Designing a minibinder against ribosomal protein eL14

Our target is the large ribosomal subunit protein eL14 from Methanothermobacter thermautotrophicus.

Target sequence: MAAIEVGRVCVKTAGREAGENGVILDIIDKNFVEVVGVNVKNRRCNVSHLEPTENKIELKSDDIEEIKKELESLE

Starting binder: SIENLSVEELKALHARYNSAVVSGELNAKEMSKAERRAFVRFLKELIEEFERSGVEDYSYYKMNAEMLIFDYRPEDEEEENQ

Here is the predicted structure of the unmutated complex.
């Protein structure tokens, strides 16, 4: 089973952004992570509202736009 | 209308609507702006009541509600109104 960790690509499962892909940028605590994605505006997400995928992105920098480009290239 | 609830009743409300969020019963993509605004108002009241109640895990309840407020609030409509 894919782990919740920095760089993990996840699918949001709830809210107005449900179905959108995001990558975990930071672990806030046991319940919350920071997520970034092309169509993800809410950067804070409860881990119970995420479904981790097998894809993982190496986060080289703080450049959100580069991270979004890498996310789009996965498929 | 939730200001007289006990801590345990507030926790039950939290559990009930979070279950509805996860199940899709409260589906943001199918709710009207008015319904989303009402839910957001409710969540803001819930944060206040948890704070007043002195619940032990207040930071969790507050953060979870704030996440849902962001997820459910109507988008600012400047892009659509222009």
């Amino acid at each position: 089973m894919a782990a919740i960790e920095v760089g993990r690509v996840c699918v949001k499962t709830a809210g107005r952004e449900a179905g959108e892909n995001g990558v975990i940028l930071d672990i806030i605590d046991k319940n919350f992570v920071e997520v970034v994605g092309v169509n993800v505006k809410n950067r804070r997400c409860n881990v119970s509202h995420l479904e981790p995928t097998e894809n993982k992105i190496e986060l080289k920098s703080d450049d959100i736009e580069e991270i979004k480009k890498e996310l789009e290239s996965l498929e | 209308s939730i200001e007289n609830l006990s801590v345990e009743e507030l926790k039950a409300l939290h559990a009930r609507y979070n279950s509805a969020v996860v199940s899709g019963e409260l589906n943001a993509k199918e709710m009207s702006k008015a319904e989303r605004r009402a839910f957001v108002r409710f969540l803001k009241e819930l944060i206040e009541e948890f704070e007043r109640s002195g619940v032990e895990d207040y930071s969790y309840y507050k953060m979870n509600a704030e996440m849902l407020i962001f997820d459910y609030r109507p988008e600012d409509e400047e892009e659509e109104n222009q």

Every structure and outcome here is a computed prediction, untested by experiment.

We begin with M63W, in the binder's third helix, and it is expected to hurt. The methionine rests against the target's F32. With tryptophan there, the binder cannot be placed reliably on the target, so we have no contacts to explain the result. We keep the starting design.

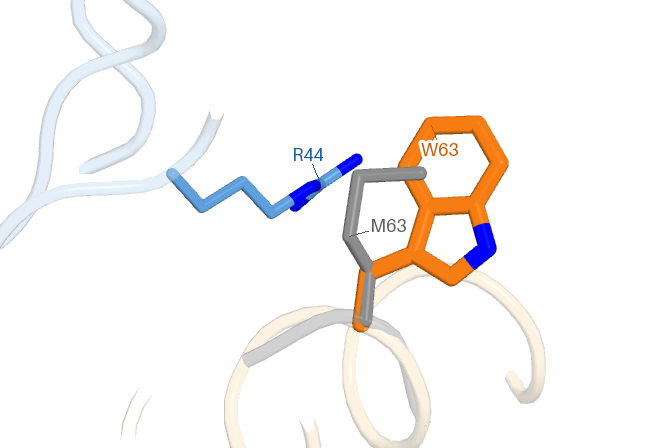
M63W near target R44, with the old binder laid onto the new pose, the old side chain in gray, the new in orange and the target in blue. Each close-up shows one of several predicted models, with close polar atoms joined by dashes; some don't hold up in repeat predictions, and the text doesn't count them.

Next comes K29V, in a binder loop, which leaves the modelled interaction about the same. The lysine lies against target R16 and hydrogen-bonds to the backbone of target A18. The valine variant's pose is too uncertain to say what replaces these contacts, and we leave it behind.

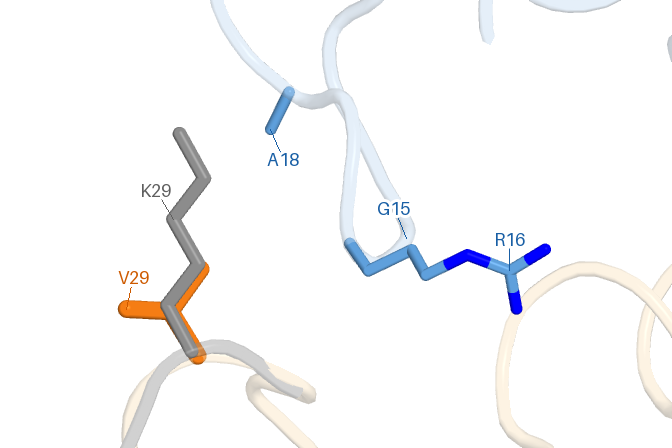
K29V with target residues G15, R16 and A18.

Now take N18D in the first helix, together with M67E and F70Y in the third. The modelled interaction gets much stronger. Binder D18 hydrogen-bonds to target H49, where asparagine had no steady contact. E67 keeps methionine's packing on target C45 and adds hydrogen bonds to H49 and the N46 backbone. Binder Y70, like phenylalanine, lies against target K41, but also packs against R16 and R43 and adds a hydrogen bond to R16. Nearby, binder D71 gains a salt bridge to target R43. The new polar groups plausibly suit this basic surface, though this variant cannot divide the credit among them. It becomes the running best.

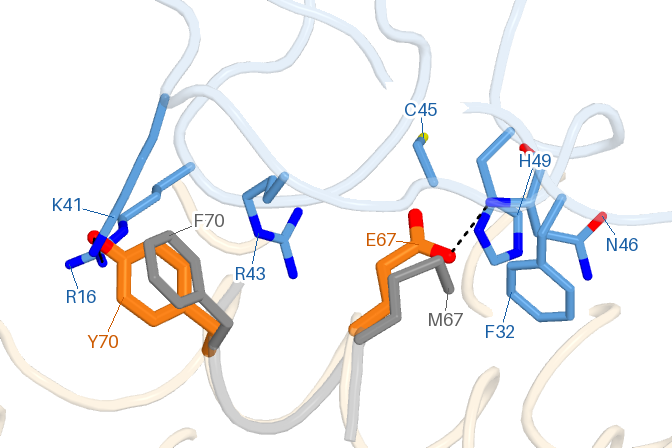
M67E and F70Y among target residues R16, F32, K41, R43, C45, N46 and H49.

On that design, N64H in the third helix is predicted to destabilize the complex. Asparagine hydrogen-bonds to target N46, whereas histidine only leans against it. The bulkier ring probably cannot reproduce the small amide's bonding geometry, and N64 stays.

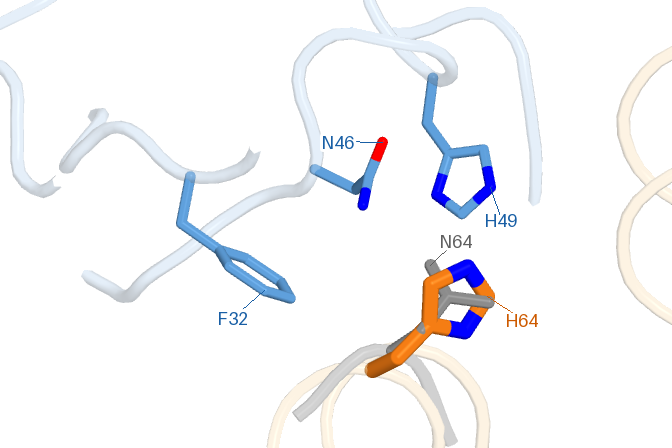
N64H beside target residues F32, N46 and H49.

With E67V, the binder is less likely to bind, by the model. Valine keeps the backbone hydrogen bond to target R43 and touches R44, but its short, nonpolar side chain cannot make glutamate's bonds to target N46 and H49. Binder D18 also loses its bond to H49. Those losses are a likely cause, and we retain glutamate.

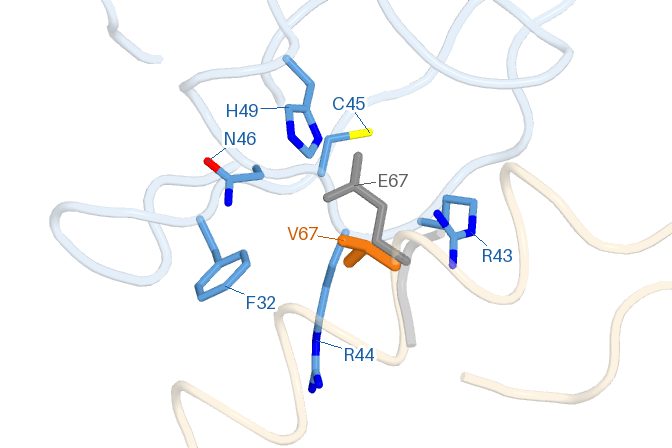
E67V with target residues F32, R43, R44, C45, N46 and H49.

The mutation Y70Q is expected to hurt a great deal. Tyrosine lies against the target's R16, K41 and R43, whose long side chains offer good surfaces for an aromatic ring. Glutamine makes only a backbone hydrogen bond to R43. It seems to give up the packing with little in return, so tyrosine stays.

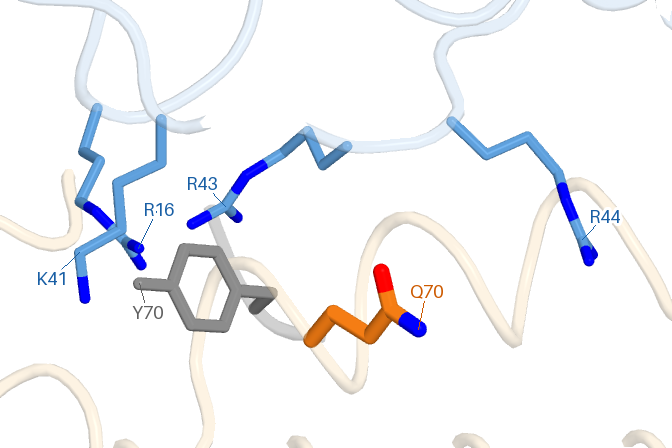
Y70Q near target residues R16, K41, R43 and R44.

The next variant combines V22N, A28F, A34E and M63W, and is predicted to stabilize the complex. In the binder's loop, F28 covers target G15 and R16, where alanine reached only G15. W63 extends methionine's contact with target F32 to I28 and R44. Binder position 22, in the first helix, still only grazes the target, and position 34, in the second, has no steady contact either way. All four go into the running best. Notice that M63W alone was unfavorable in the starting design, so its effect appears to depend on the residues around it.

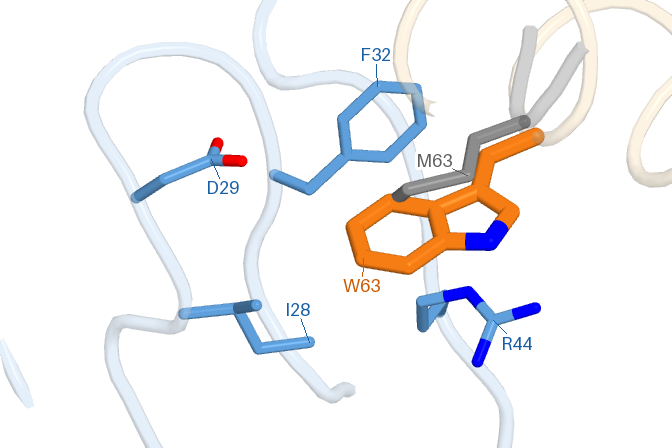
M63W with target residues I28, D29, F32 and R44.

What about E67M, which restores the original residue? The modelled interaction gets much weaker. Methionine fits against target C45 and N46, but the hydrogen bonds to H49 and the N46 backbone disappear, and binder D18 again lets go of H49. Together with the valine result, this suggests that filling the space is not enough, and that the site favors glutamate's hydrogen-bond acceptors. E67 remains.

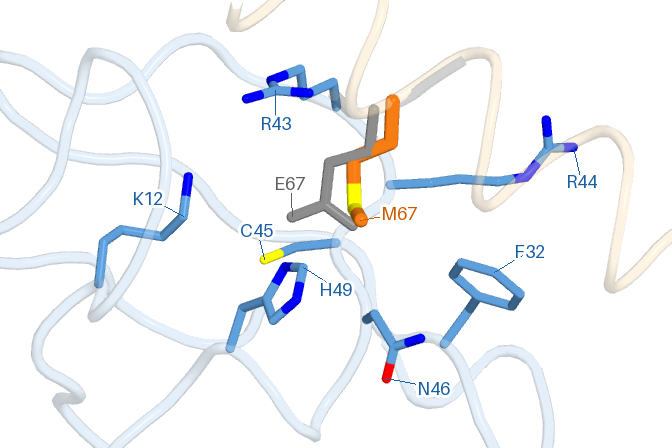
E67M among target residues K12, F32, R43, R44, C45, N46 and H49.

Another reversal, W63M, makes the design less likely to bind, by the model. Methionine still touches target F32 and R44 but no longer reaches I28. This variant isolates the tryptophan and shows that it contributes in the present setting, probably because its broad ring spans more of the patch. We keep it.

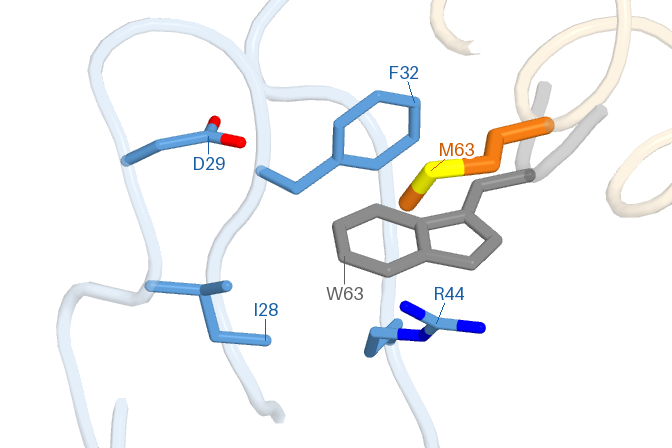
W63M beside target residues I28, D29, F32 and R44.

At the same position, W63I is predicted to destabilize the complex severely. Isoleucine also holds on to target F32 and R44 while losing I28. Farther along the helix, binder Y70 and D71 lose backbone hydrogen bonds to target R16, although D71 forms other contacts with it. A short, branched side chain may shift how the helix sits, but the contacts do not fully explain why it fares so poorly. W63 stays.

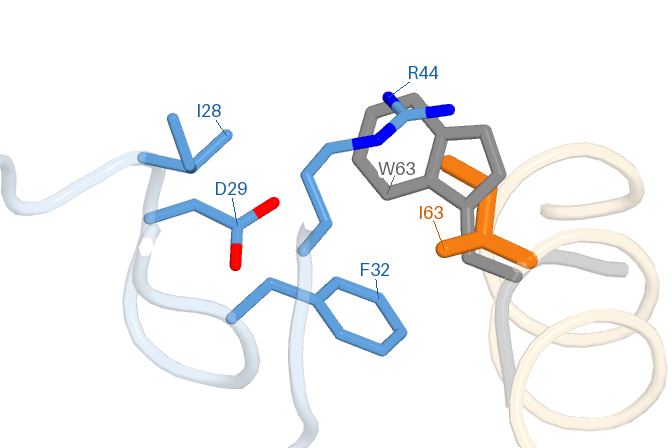
W63I beside target residues I28, D29, F32 and R44.

Back in the first helix, N22V is expected to help slightly. Both residues merely brush target S48 and H49, so the local contacts offer no explanation. The effect may be indirect, since binder D71 regains a salt bridge to target K12 and adds a backbone-to-backbone hydrogen bond with R16. Valine returns to the running best.

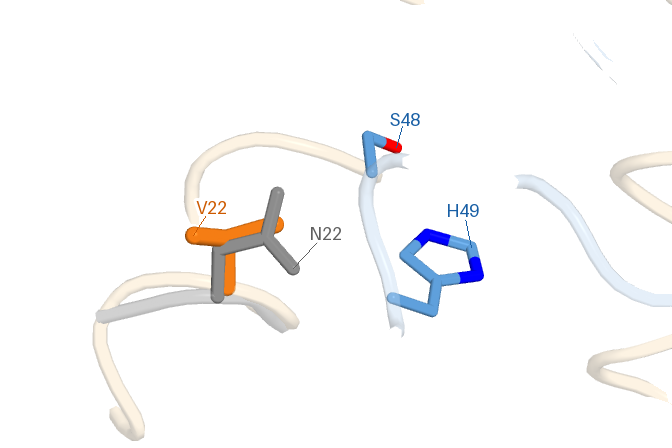
N22V near target residues S48 and H49.

Now consider F28Y, W63Q, E67L and Y70L together. By the model, this variant is far less likely to bind. Binder Y28 packs much as phenylalanine did. Q63 touches target F32 and hydrogen-bonds to R44, but loses I28. L67 trades glutamate's hydrogen bonds for packing on target F32, R44 and C45, and L70 scarcely reaches target R43. We cannot single out a cause, though the losses at binder positions 63, 67 and 70 echo the earlier single mutations. None is kept.

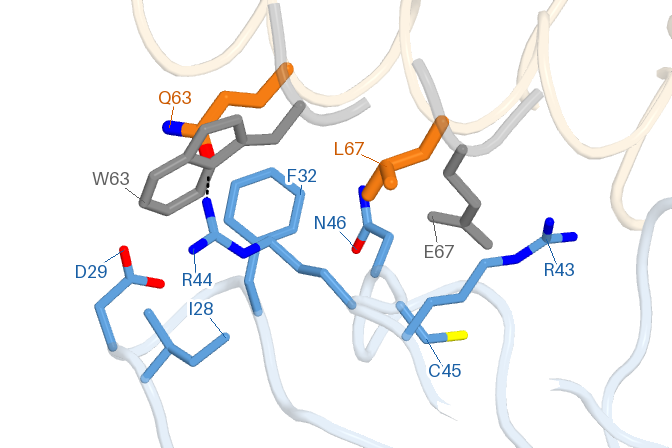
E67L and W63Q with target residues I28, D29, F32, R43, R44, C45 and N46.

With Y60Q, in the third helix, the modelled interaction gets slightly stronger. Tyrosine simply rests on target N31 and F32. Glutamine preserves the F32 contact and hydrogen-bonds to target D29 and N31. Its amide can both donate and accept hydrogen bonds, which probably suits these polar neighbors of F32. This is our new running best.

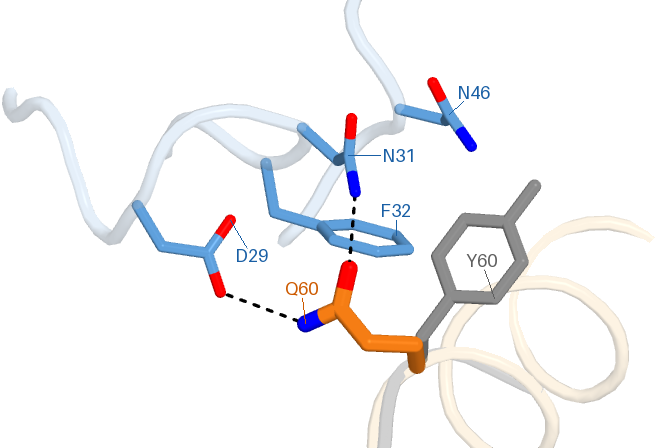
Y60Q with target residues D29, N31, F32 and N46.

The combination of Q60L, L68N and Y72Q, all in the third helix, is expected to hurt badly. Beforehand, binder Q60 bonds to target D29 and N31, L68 lies against target H49, and Y72 covers target G15. Afterward, there is no trustworthy pose to inspect. Leucine's side chain cannot hydrogen-bond, and the two amides offer less nonpolar surface, but that explanation is only conjecture. The running best stands.

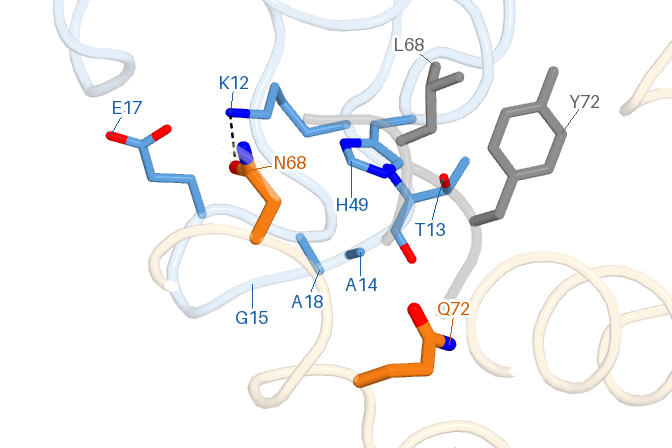
L68N and Y72Q, with the old binder laid onto the new pose, near target residues K12, T13, A14, G15, E17, A18 and H49.

Next we have F28H, N64L and D71Y, which together are predicted to destabilize the complex greatly. Binder H28 keeps the loop's packing and adds a hydrogen bond to the backbone of target G15. L64 touches target N46 without bonding to it. Y71 spreads over target K12, A14, G15 and H49, and bonds to H49, but gives up aspartate's salt bridges to K12 and R43 and its backbone bonds with R16. The lost polar contacts may outweigh the new packing, although no mutation is isolated here. We discard the set.

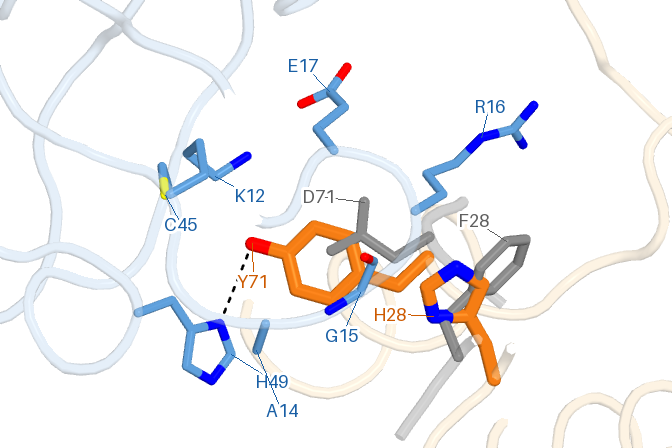
D71Y and F28H among target residues K12, A14, G15, R16, E17, C45 and H49.

On its own, F28Y is expected to make little difference. Either ring covers target G15 and R16, and the added hydroxyl finds no bonding partner on the target. Binder Y70 loses its packing and backbone bond to R16 at no apparent net cost. We stay with phenylalanine.

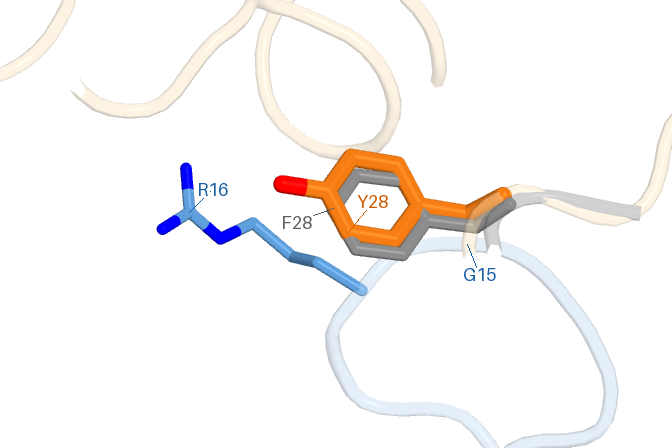
F28Y beside target residues G15 and R16.

The variant with D18T, Q60M and D71Q is about as likely to bind as the running best, by the model. Binder T18 loses the bond to target H49, and M60 loses those to target D29 and N31. Q71 gives up the salt bridges but keeps backbone bonding with target R16, and it hydrogen-bonds to target E17, where aspartate faced a like charge. Gains and losses may cancel, or these contacts may matter less than they appear to. The mutations are not carried forward.

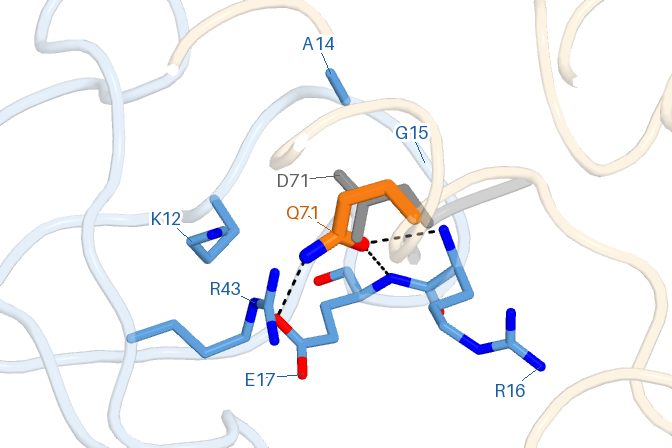
D71Q with target residues K12, A14, G15, R16, E17 and R43.

With Y70E, the modelled interaction is essentially unchanged. Glutamate loses the ring's packing but keeps the backbone bond to target R16 and forms a salt bridge with K41. Recall that glutamine, similar in size but uncharged, fared far worse in an earlier design. Charge pairing apparently can make up for the lost ring. Tyrosine stays in place.

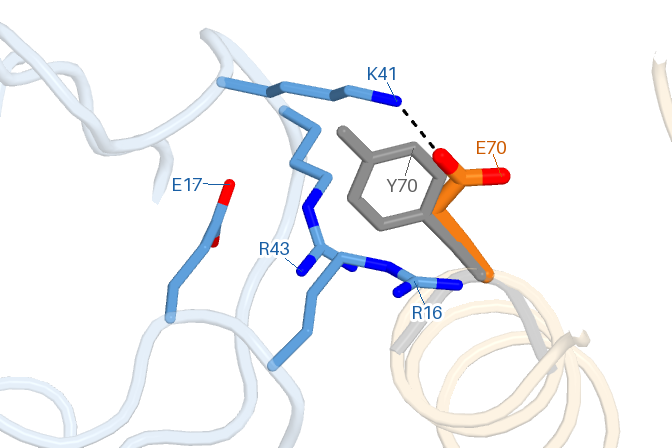
Y70E near target residues R16, E17, K41 and R43.

The best design overall is therefore the one reached with Y60Q. It differs from the start by N18D, A28F, A34E, Y60Q, M63W, M67E and F70Y. Its interface is predicted with confidence, and its modelled interaction is much stronger than the starting design's.

Final binder: SIENLSVEELKALHARYDSAVVSGELNFKEMSKEERRAFVRFLKELIEEFERSGVEDYSQYKWNAEELIYDYRPEDEEEENQ

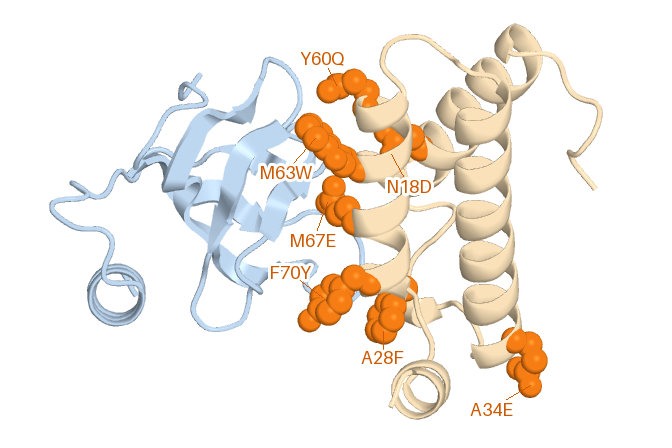
The whole final complex, with the target in pale blue, the binder in pale orange and the side chains that differ from the start as orange spheres.

So what does this target want from a binder? The predictions favor an interface carried by the third helix. The clearest preference is for glutamate at binder position 67, bonding to target H49 and the N46 backbone. In designs that have it, position 63 does best with tryptophan across target I28, F32 and R44. Position 70 needs to engage the basic patch around target K41, with either a tyrosine ring or a negative charge. Amides are favored at position 64, where asparagine bonds to target N46, and slightly at position 60, where glutamine bonds to target D29 and N31.

The supporting contacts are less firmly established. Phenylalanine and tyrosine serve about equally at binder position 28, over target G15 and R16. Binder D18, L68, D71 and Y72 all touch the target, but were changed only alongside other residues, and D18 and D71 proved replaceable in one combination. The predictions argue against nonpolar side chains at 67, smaller replacements for tryptophan at 63, histidine at 64 and glutamine at 70.